The target is a DUF3794 domain-containing protein from Clostridium.

Target sequence: MNSLDNGIEVFGVADCIDIRSNYFKEFDFQVNKELQGIIVEKILSINVNINIGDFDIIKTPIMLSNEGVFFSGYKLKVELIIDMKIKYMYENTLGLSKDKIIKTIYIVLPLEYNNTNMIDLLRKRKIIINSYVEDIYCELREKNILYTNLSAIIIADFNES

Starting minibinder: MDRLEILYLRYKRRVEEAYREYVEKLRRGMSPEKALEELLDSLRIIRGFYERASERAIKARQR

The predicted pose of the binder on its target:
């Protein structure tokens, strides 16, 4: 549990991020939530959780970039489900704002890992995806706008057990 | 590529995006004073994320 300089308590930021894989995508997100007909006195806390939804491998053309780098042509298409809960005060009453935001990200994959084709790893459910919220900023803007800015990293690992 | 270098490049990209948003706000007729205020606020937030992430990465190396 962390607190921002503006007194807002923050939940969901990862304590430790274990990056054991070269296959990851950094993700940034910001949103303004306008609460209709409400004058917010203050924001008490924000809780962010990023869940992994559906994922699948897509093929893109294998091509040499202008810089001479080969792309494998495989990307992991990952659906992110971002659950945000903001507690606030209005008229001496506790309010709760719940939002679910769906985003898609892509992680560049190799053709194979330890002599196993990436498609086979997917079929065998050997691809493990973890999400980590790196940081959260939250503030009240105007009298009724809940602003959130967050930074996250999504990591793909391969389970060979 | 080093984790600190990756963080710096991510920081630079976010700063460039913030400036593009600022220019777009001006083109859409937002007052220059409000557009500048929003830019400065965005840059402060972006810098904060970069500094905290860098500090965490440095501490992780010292373990």
């Amino acid at each position: 549990m962390n607190s921002l300089d503006n007194g807002i308590e923050v939940f969901g930021v990862a304590d430790c991020i274990d990056i054991r894989s070269n296959y990851f995508k950094e993700f940034d997100f910001q949103v303004n939530k306008e609460l209709q007909g409400i004058i917010v006195e203050k924001i008490l806390s924000i809780n962010v959780n990023i869940n992994i939804g559906d994922f699948d491998i897509i093929k893109t053309p294998i091509m040499l970039s202008n810089e001479g780098v080969f792309f494998s042509g495989y990307k992991l298409k990952v659906e992110l489900i971002i659950d945000m809960k903001i507690k606030y005060m209005y008229e001496n009453t506790l309010g709760l704002s719940k939002d679910k935001i769906i985003k898609t990200i892509y992680i560049v994959l190799p053709l194979e890992y330890n002599n196993t084709n990436m498609i086979d790893l997917l079929r065998k459910r050997k691809i493990i995806i973890n999400s980590y919220v790196e940081d959260i900023y939250c503030e009240l803007r105007e009298k009724n706008i809940l602003y959130t800015n967050l930074s996250a990293i999504i990591i793909a690992d391969f389970n060979e057990s | 590529m080093d984790r600190l270098e990756i963080l710096y490049l991510r920081y630079k990209r976010r700063v460039e995006e913030a400036y593009r948003e600022y220019v777009e706000k001006l083109r859409r007729g937002m007052s220059p004073e409000k557009a500048l205020e929003e830019l400065l606020d965005s840059l402060r937030i972006i810098r904060g994320f970069y500094e905290r992430a860098s500090e965490r990465a440095i501490k992780a190396r010292q373990r």

Nothing here has been measured: the structures and all effects on binding are a model's predictions.

Step 1 makes two substitutions in helix 2 of the binder, I45A and R56Y, and scores far below the starting design, which is the reference until a variant beats it. I45 had rested on the target's Y137 and N149, and R56 had hydrogen-bonded to the backbone of target E134. The variant cannot be placed reliably, so there are no new contacts to inspect. Alanine would cover less of the tyrosine ring, but this step alone cannot separate the two changes.

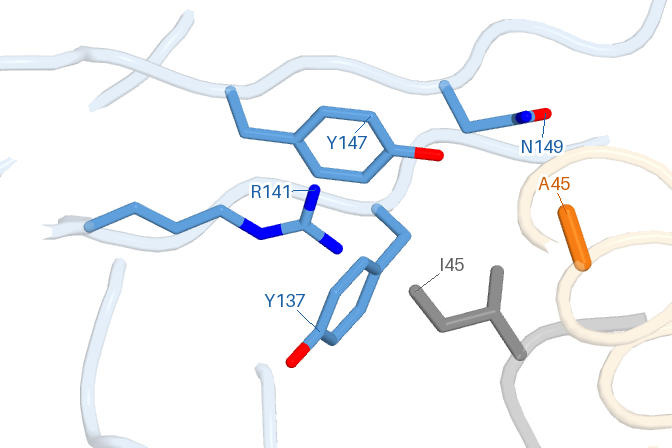
I45A beside target Y137, R141, Y147 and N149, with the old side chain in gray, the new one in orange and the target's residues in blue. Only one of the repeated predictions is pictured each time, with dashes for its possible hydrogen bonds; the text counts only contacts that most of the models share.

Step 2 is R14Y, in helix 1, and predicted affinity decreases sharply. The arginine had formed a salt bridge with target D28 and a hydrogen bond with target N149. With tyrosine, no dependable binding mode emerges. A bulky, rigid ring may simply fit badly in this polar spot.

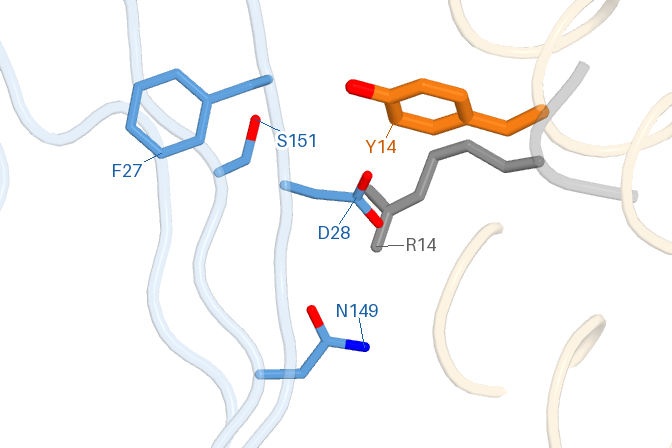
R14Y with target F27, D28, N149 and S151.

Step 3 combines R14K, D41S and F49L, and comes out far behind in the prediction. In the reference, binder R14 pairs with target D28 and binder D41 with target R141, while F49 lies across two target strands, at D135 to Y137 and N149 to S151. The substitutions shorten one charged side chain, remove another charge and shrink the hydrophobic group. With the variant's placement uncertain, any of them could be responsible.

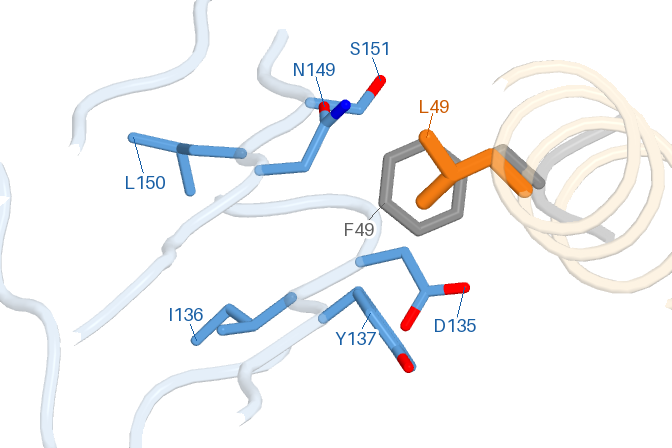
F49L with target D135, I136, Y137, N149, L150 and S151.

Step 4 tries R56Y alone, which scores about level with the reference and is not kept. The arginine's hydrogen bond to the backbone of target E134 gives way to one from tyrosine to the backbone of target D15, apparently an even trade. This points to I45A as the likely source of the loss in step 1.

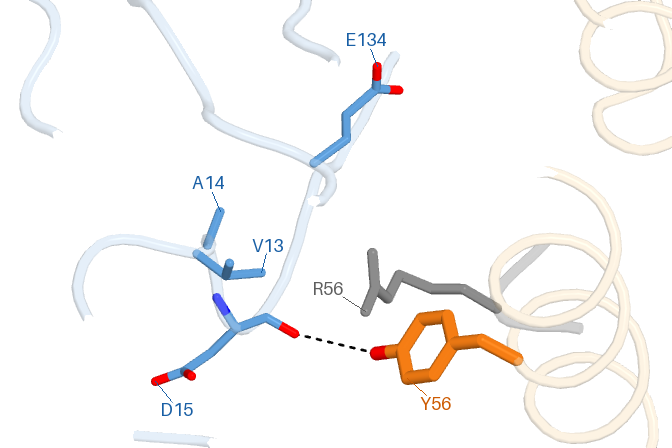
R56Y with target V13, A14, D15 and E134.

Step 5 brings in R10E, R14N and D41K, and the predicted effect is strongly negative. Binder R10 had formed salt bridges with the target's E26, D28 and E134, so a glutamate there would probably be repelled. D41K likewise puts a positive charge where the binder had paired with target R141, and R14N gives up a salt bridge to target D28. The model finds no convincing complex, so the blame cannot be divided.

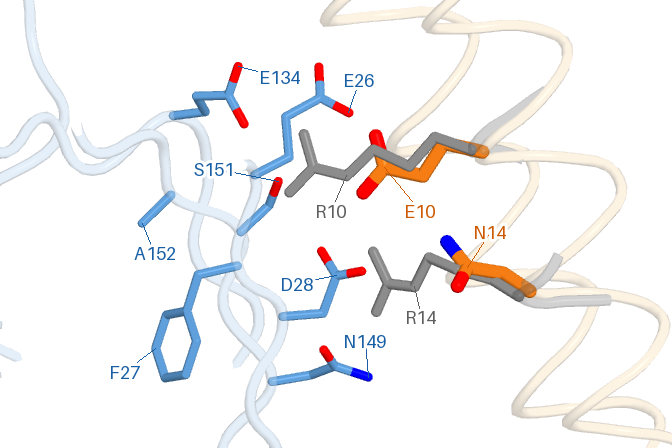
R10E and R14N, laid onto the earlier design's pose, near target E26, D28, E134 and N149.

Step 6, E21N in helix 1, leaves predicted affinity essentially unchanged and is dropped. The glutamate only grazes target Q30, and the asparagine has no lasting partner, as might be expected at the fringe of an interface. A salt bridge appears elsewhere, between binder R44 and target E139, without an evident net benefit.

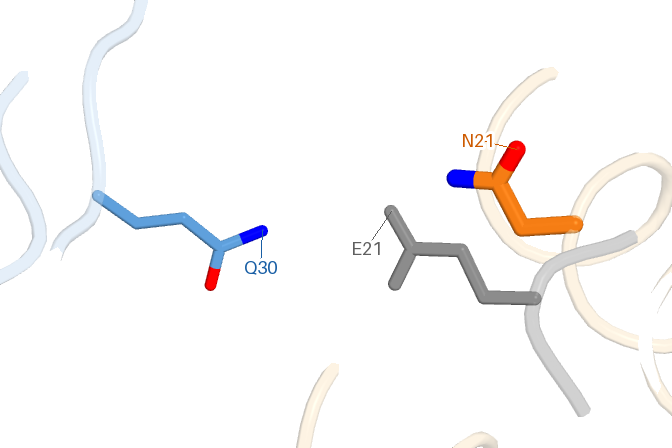
E21N with target Q30.

Step 7 is A53K, in helix 2. It scores far above the starting design and becomes the reference. The alanine had no consistent contact with the target, whereas the lysine lies against target E134 and D135 and hydrogen-bonds to S151. The likely explanation is that a long, positive side chain reaches an acidic patch that alanine leaves unused. Elsewhere, binder R44 pairs with target E139, though close to the like charge of R141, binder F49 gains contact with target D28, and binder R10 loses its hydrogen bond to the backbone of target A152.

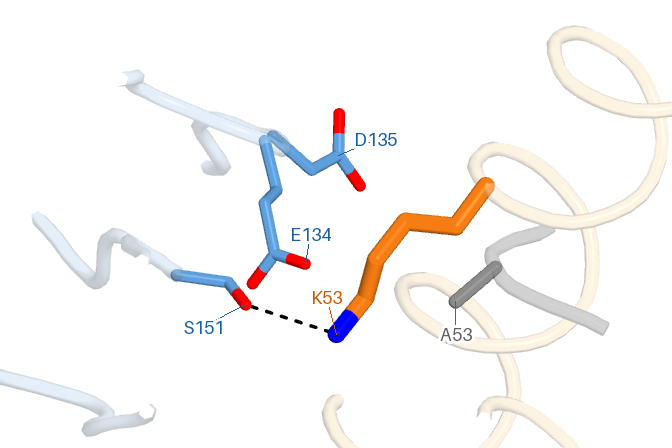
A53K with target E134, D135 and S151.

Step 8, R10H, is expected to help and is carried forward. The arginine's salt bridges to target E26, D28 and E134 go, along with its hydrogen bond to S151. Histidine instead sits against target E26 and F27 and hydrogen-bonds to D28. Meanwhile, binder K53 picks up a salt bridge to target E26, and binder I6 meets target I19. One reading is that R10 and K53 were competing for the same acids, and a compact, mostly neutral residue lets the lysine settle in.

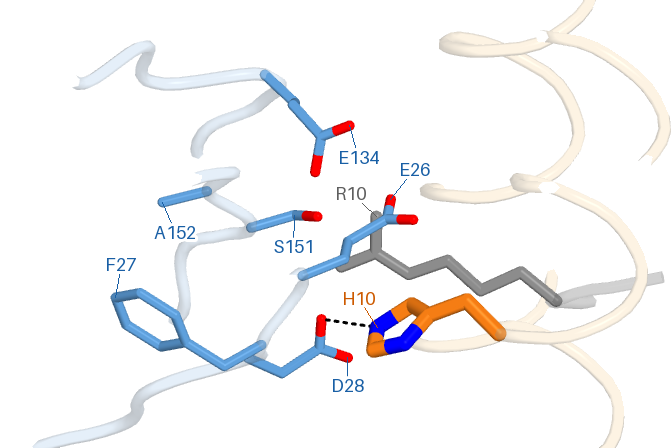
R10H with target E26, F27, D28, E134, S151 and A152.

Step 9 pairs M1P with F49T, and predicted affinity increases, so both enter the reference. At the binder's N-terminus, methionine had only brushed target N22, while proline nestles against I19, S21 and N22 in that target loop. Threonine retains only target D135 from the phenylalanine's broad footprint, but binder R52 now leans on target L4 and Y137. The gain could come from the rigid proline, from a smaller polar residue suiting this largely polar surface, or from both.

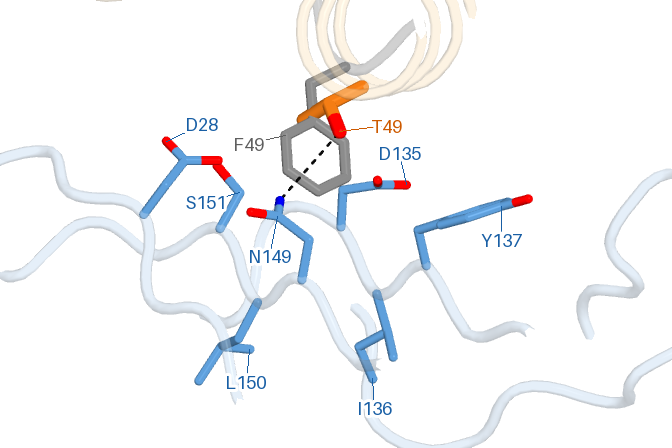
F49T with target D28, D135, Y137, N149 and S151.

Step 10 makes the substitution H10K, which comes out behind in the prediction, so histidine stays. Lysine forms salt bridges with target E26 and D28, but the ring's packing against E26 and F27 disappears, and binder P1 lets go of the target loop. As with arginine, a long cation here seems to cost more in overall fit than it earns through charge pairing.

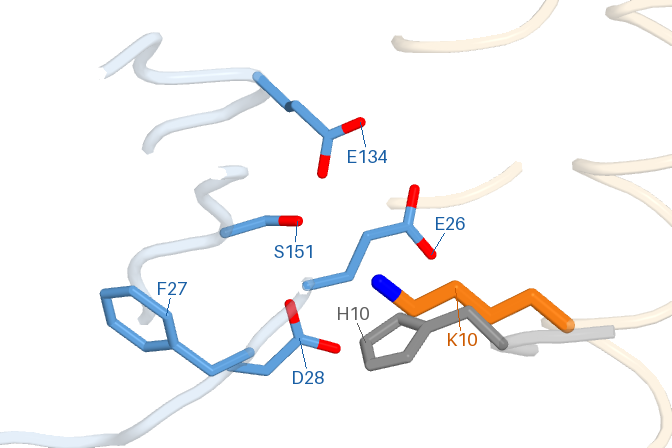
H10K with target E26, F27, D28, E134 and S151.

Step 11 tests R14N by itself; the predicted effect is neutral and the reference stands. A hydrogen bond to target D28 replaces the arginine's salt bridge and packing there, and binder H10 loses touch with target F27. Position 14 therefore seems not to need a charge in this background, which fits the idea that tyrosine's trouble in step 2 is its shape.

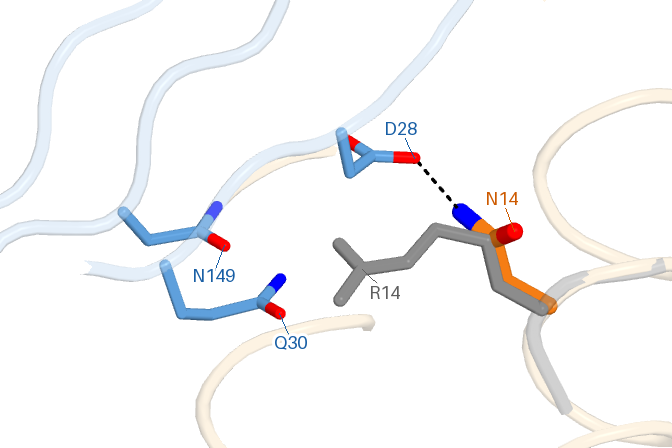
R14N with target D28, Q30 and N149.

Step 12 combines R14H, R44H and R63V, and is expected to hurt considerably. H14 hardly reaches target D28, where arginine had a salt bridge. H44 loses both the salt bridge to target E139 and the hydrogen bond to Y137, and V63, at the C-terminus, loses a hydrogen bond to the backbone of target D15. Binder R3 and H10 find new polar contacts with target E26, but P1 leaves its loop. Removing so much positive charge opposite an acidic surface is a plausible cause, though no single substitution is isolated.

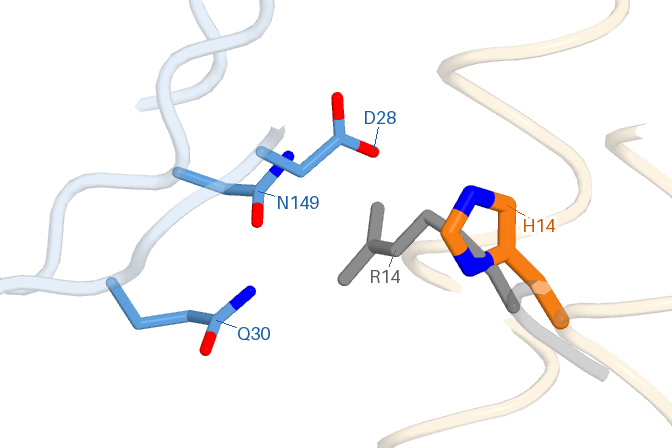
R14H with target D28, Q30 and N149.

Step 13, with P1A, D41G and A60V, scores far below the reference. The binder adopts a different pose, in which A1 has none of the proline's contacts with target I19, S21 and N22. G41 makes a backbone hydrogen bond to target N149 in place of the aspartate's salt bridge to R141, and V60 loses the alanine's faint contact with target D15 and C16. Glycine may also loosen helix 2, but with the whole binder displaced, the causes are hard to untangle.

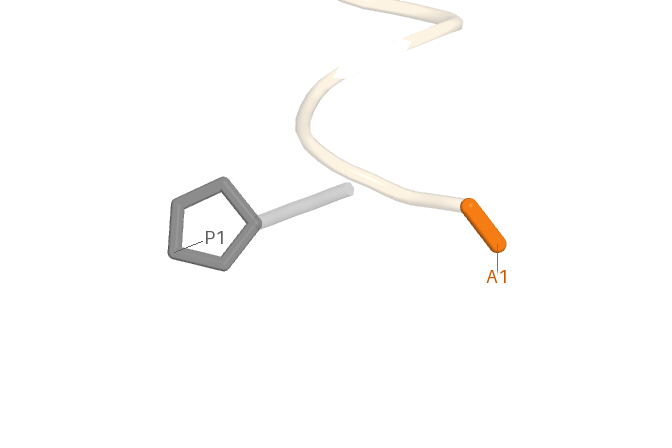
P1A, with the old binder laid onto the new pose and no target residue close enough to draw.

Step 14 introduces I6A, R44K and K53Y, and predicted affinity decreases steeply. In the reference, I6 covers the target's hydrophobic I19 and F24, R44 engages target Y137 and E139, and K53 bridges target E26 and E134. The variant yields no trustworthy structure of the complex. Losing the lysine is an obvious suspect after step 7, although trimming I6 or changing R44 could matter too.

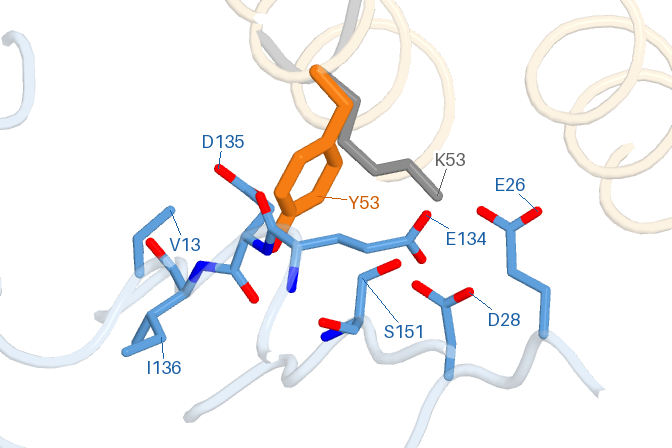
K53Y, laid onto the earlier design's pose, near target E26, E134, D135 and S151.

Step 15 is E55A, in helix 2, which ties with the reference in the prediction and is not adopted. Neither glutamate nor alanine holds a contact with the target, so there is presumably little to gain or lose.

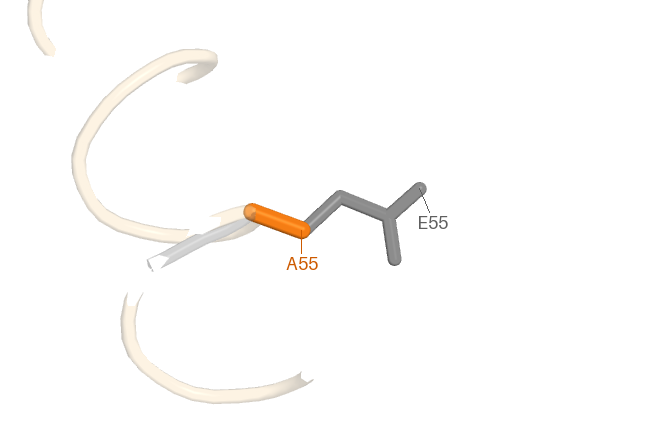
E55A, with no target residue near enough to be shown.

Step 16 joins H10K to I45L, and the predicted effect is large and negative. As in step 10, K10 pairs with target E26 and D28 while binder P1 comes off the loop; here binder R3 also pairs with target E26. Leucine keeps the isoleucine's contacts with target Y137 and Y147 but misses N149. The drop exceeds that for H10K alone, suggesting that shape matters at position 45 as well as hydrophobicity.

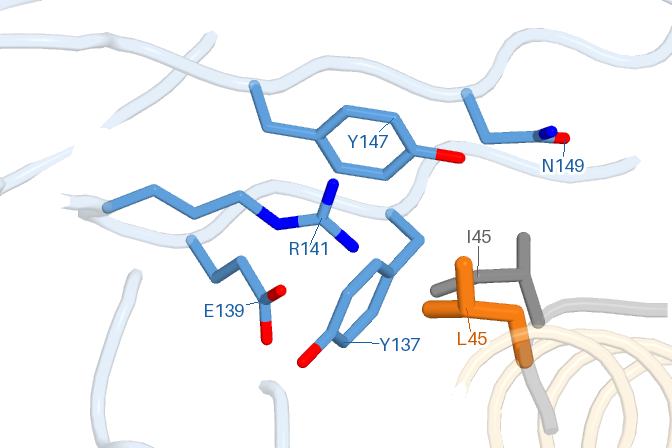
I45L with target Y137, E139, R141, Y147 and N149.

Step 17 combines R3Y, R14N and E55A, comes out ahead in the prediction and becomes the reference. In helix 1, R3 had touched target I19 and formed a salt bridge with E134. Tyrosine covers both target I17 and I19 and still reaches E134 through a hydrogen bond, while binder P1 adds target R20. N14 again hydrogen-bonds to target D28, H10 again loses target F27, and A55 stays clear of the interface. Since R14N and E55A are each neutral alone, R3Y is the probable source of the gain, perhaps because a ring with a hydroxyl suits two isoleucines beside an acid.

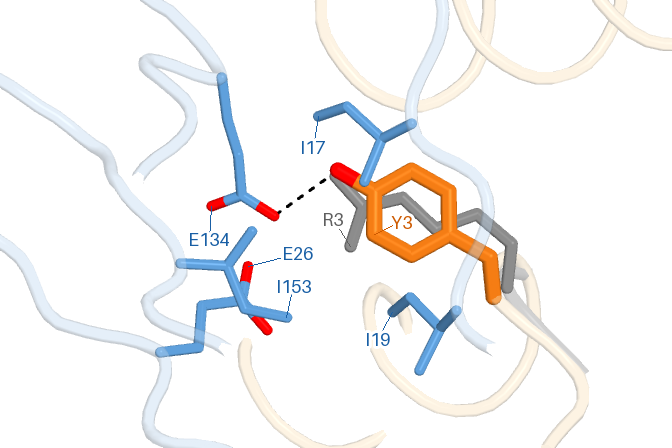
R3Y with target I17, I19, E26, E134 and I153.

That variant is the best overall. It carries M1P, R3Y, R10H, R14N, F49T, A53K and E55A, scores far above the starting design, and has a confidently predicted interface.

Final sequence: PDYLEILYLHYKRNVEEAYREYVEKLRRGMSPEKALEELLDSLRIIRGTYERKSARAIKARQR

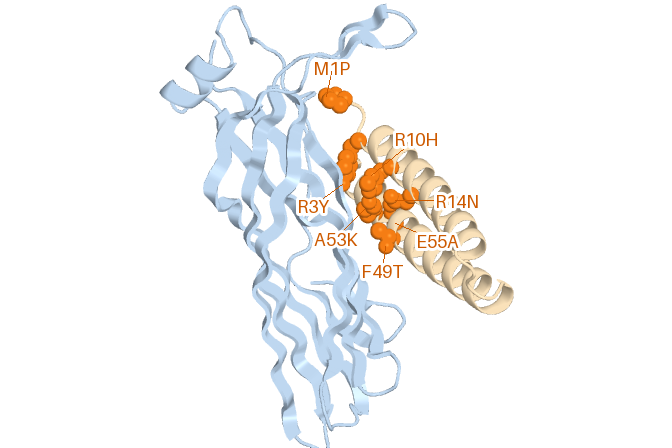
The whole final complex, with the target in pale blue, the binder in pale orange and the side chains that differ from the start as orange spheres.

Against this target, the predictions most clearly favor lysine at binder position 53, reaching the target's E26, E134, D135 and S151. Alongside it, they prefer histidine at position 10 to arginine or lysine, and accept arginine or asparagine at 14 as a partner for target D28. At the N-terminal end they favor tyrosine at 3 over target I17 and I19. Proline at 1, against the target loop from I19 to N22, and a small polar threonine at 49 are supported as a pair.

Among the unchanged positions, isoleucine at 45 looks worth keeping for its fit against target Y137, Y147 and N149. The best design also retains I6 on target F24 and a set of complementary charges, whose separate value is less certain: D41 with target R141, R44 with target E139, and R52 and R56 with target D135. The predictions argue against tyrosine at 14, against shrinking or reshaping I45, and against combinations that strip or reverse several interface charges. They also disfavor extra salt bridges at position 10 when these come at the expense of packing on the target loop.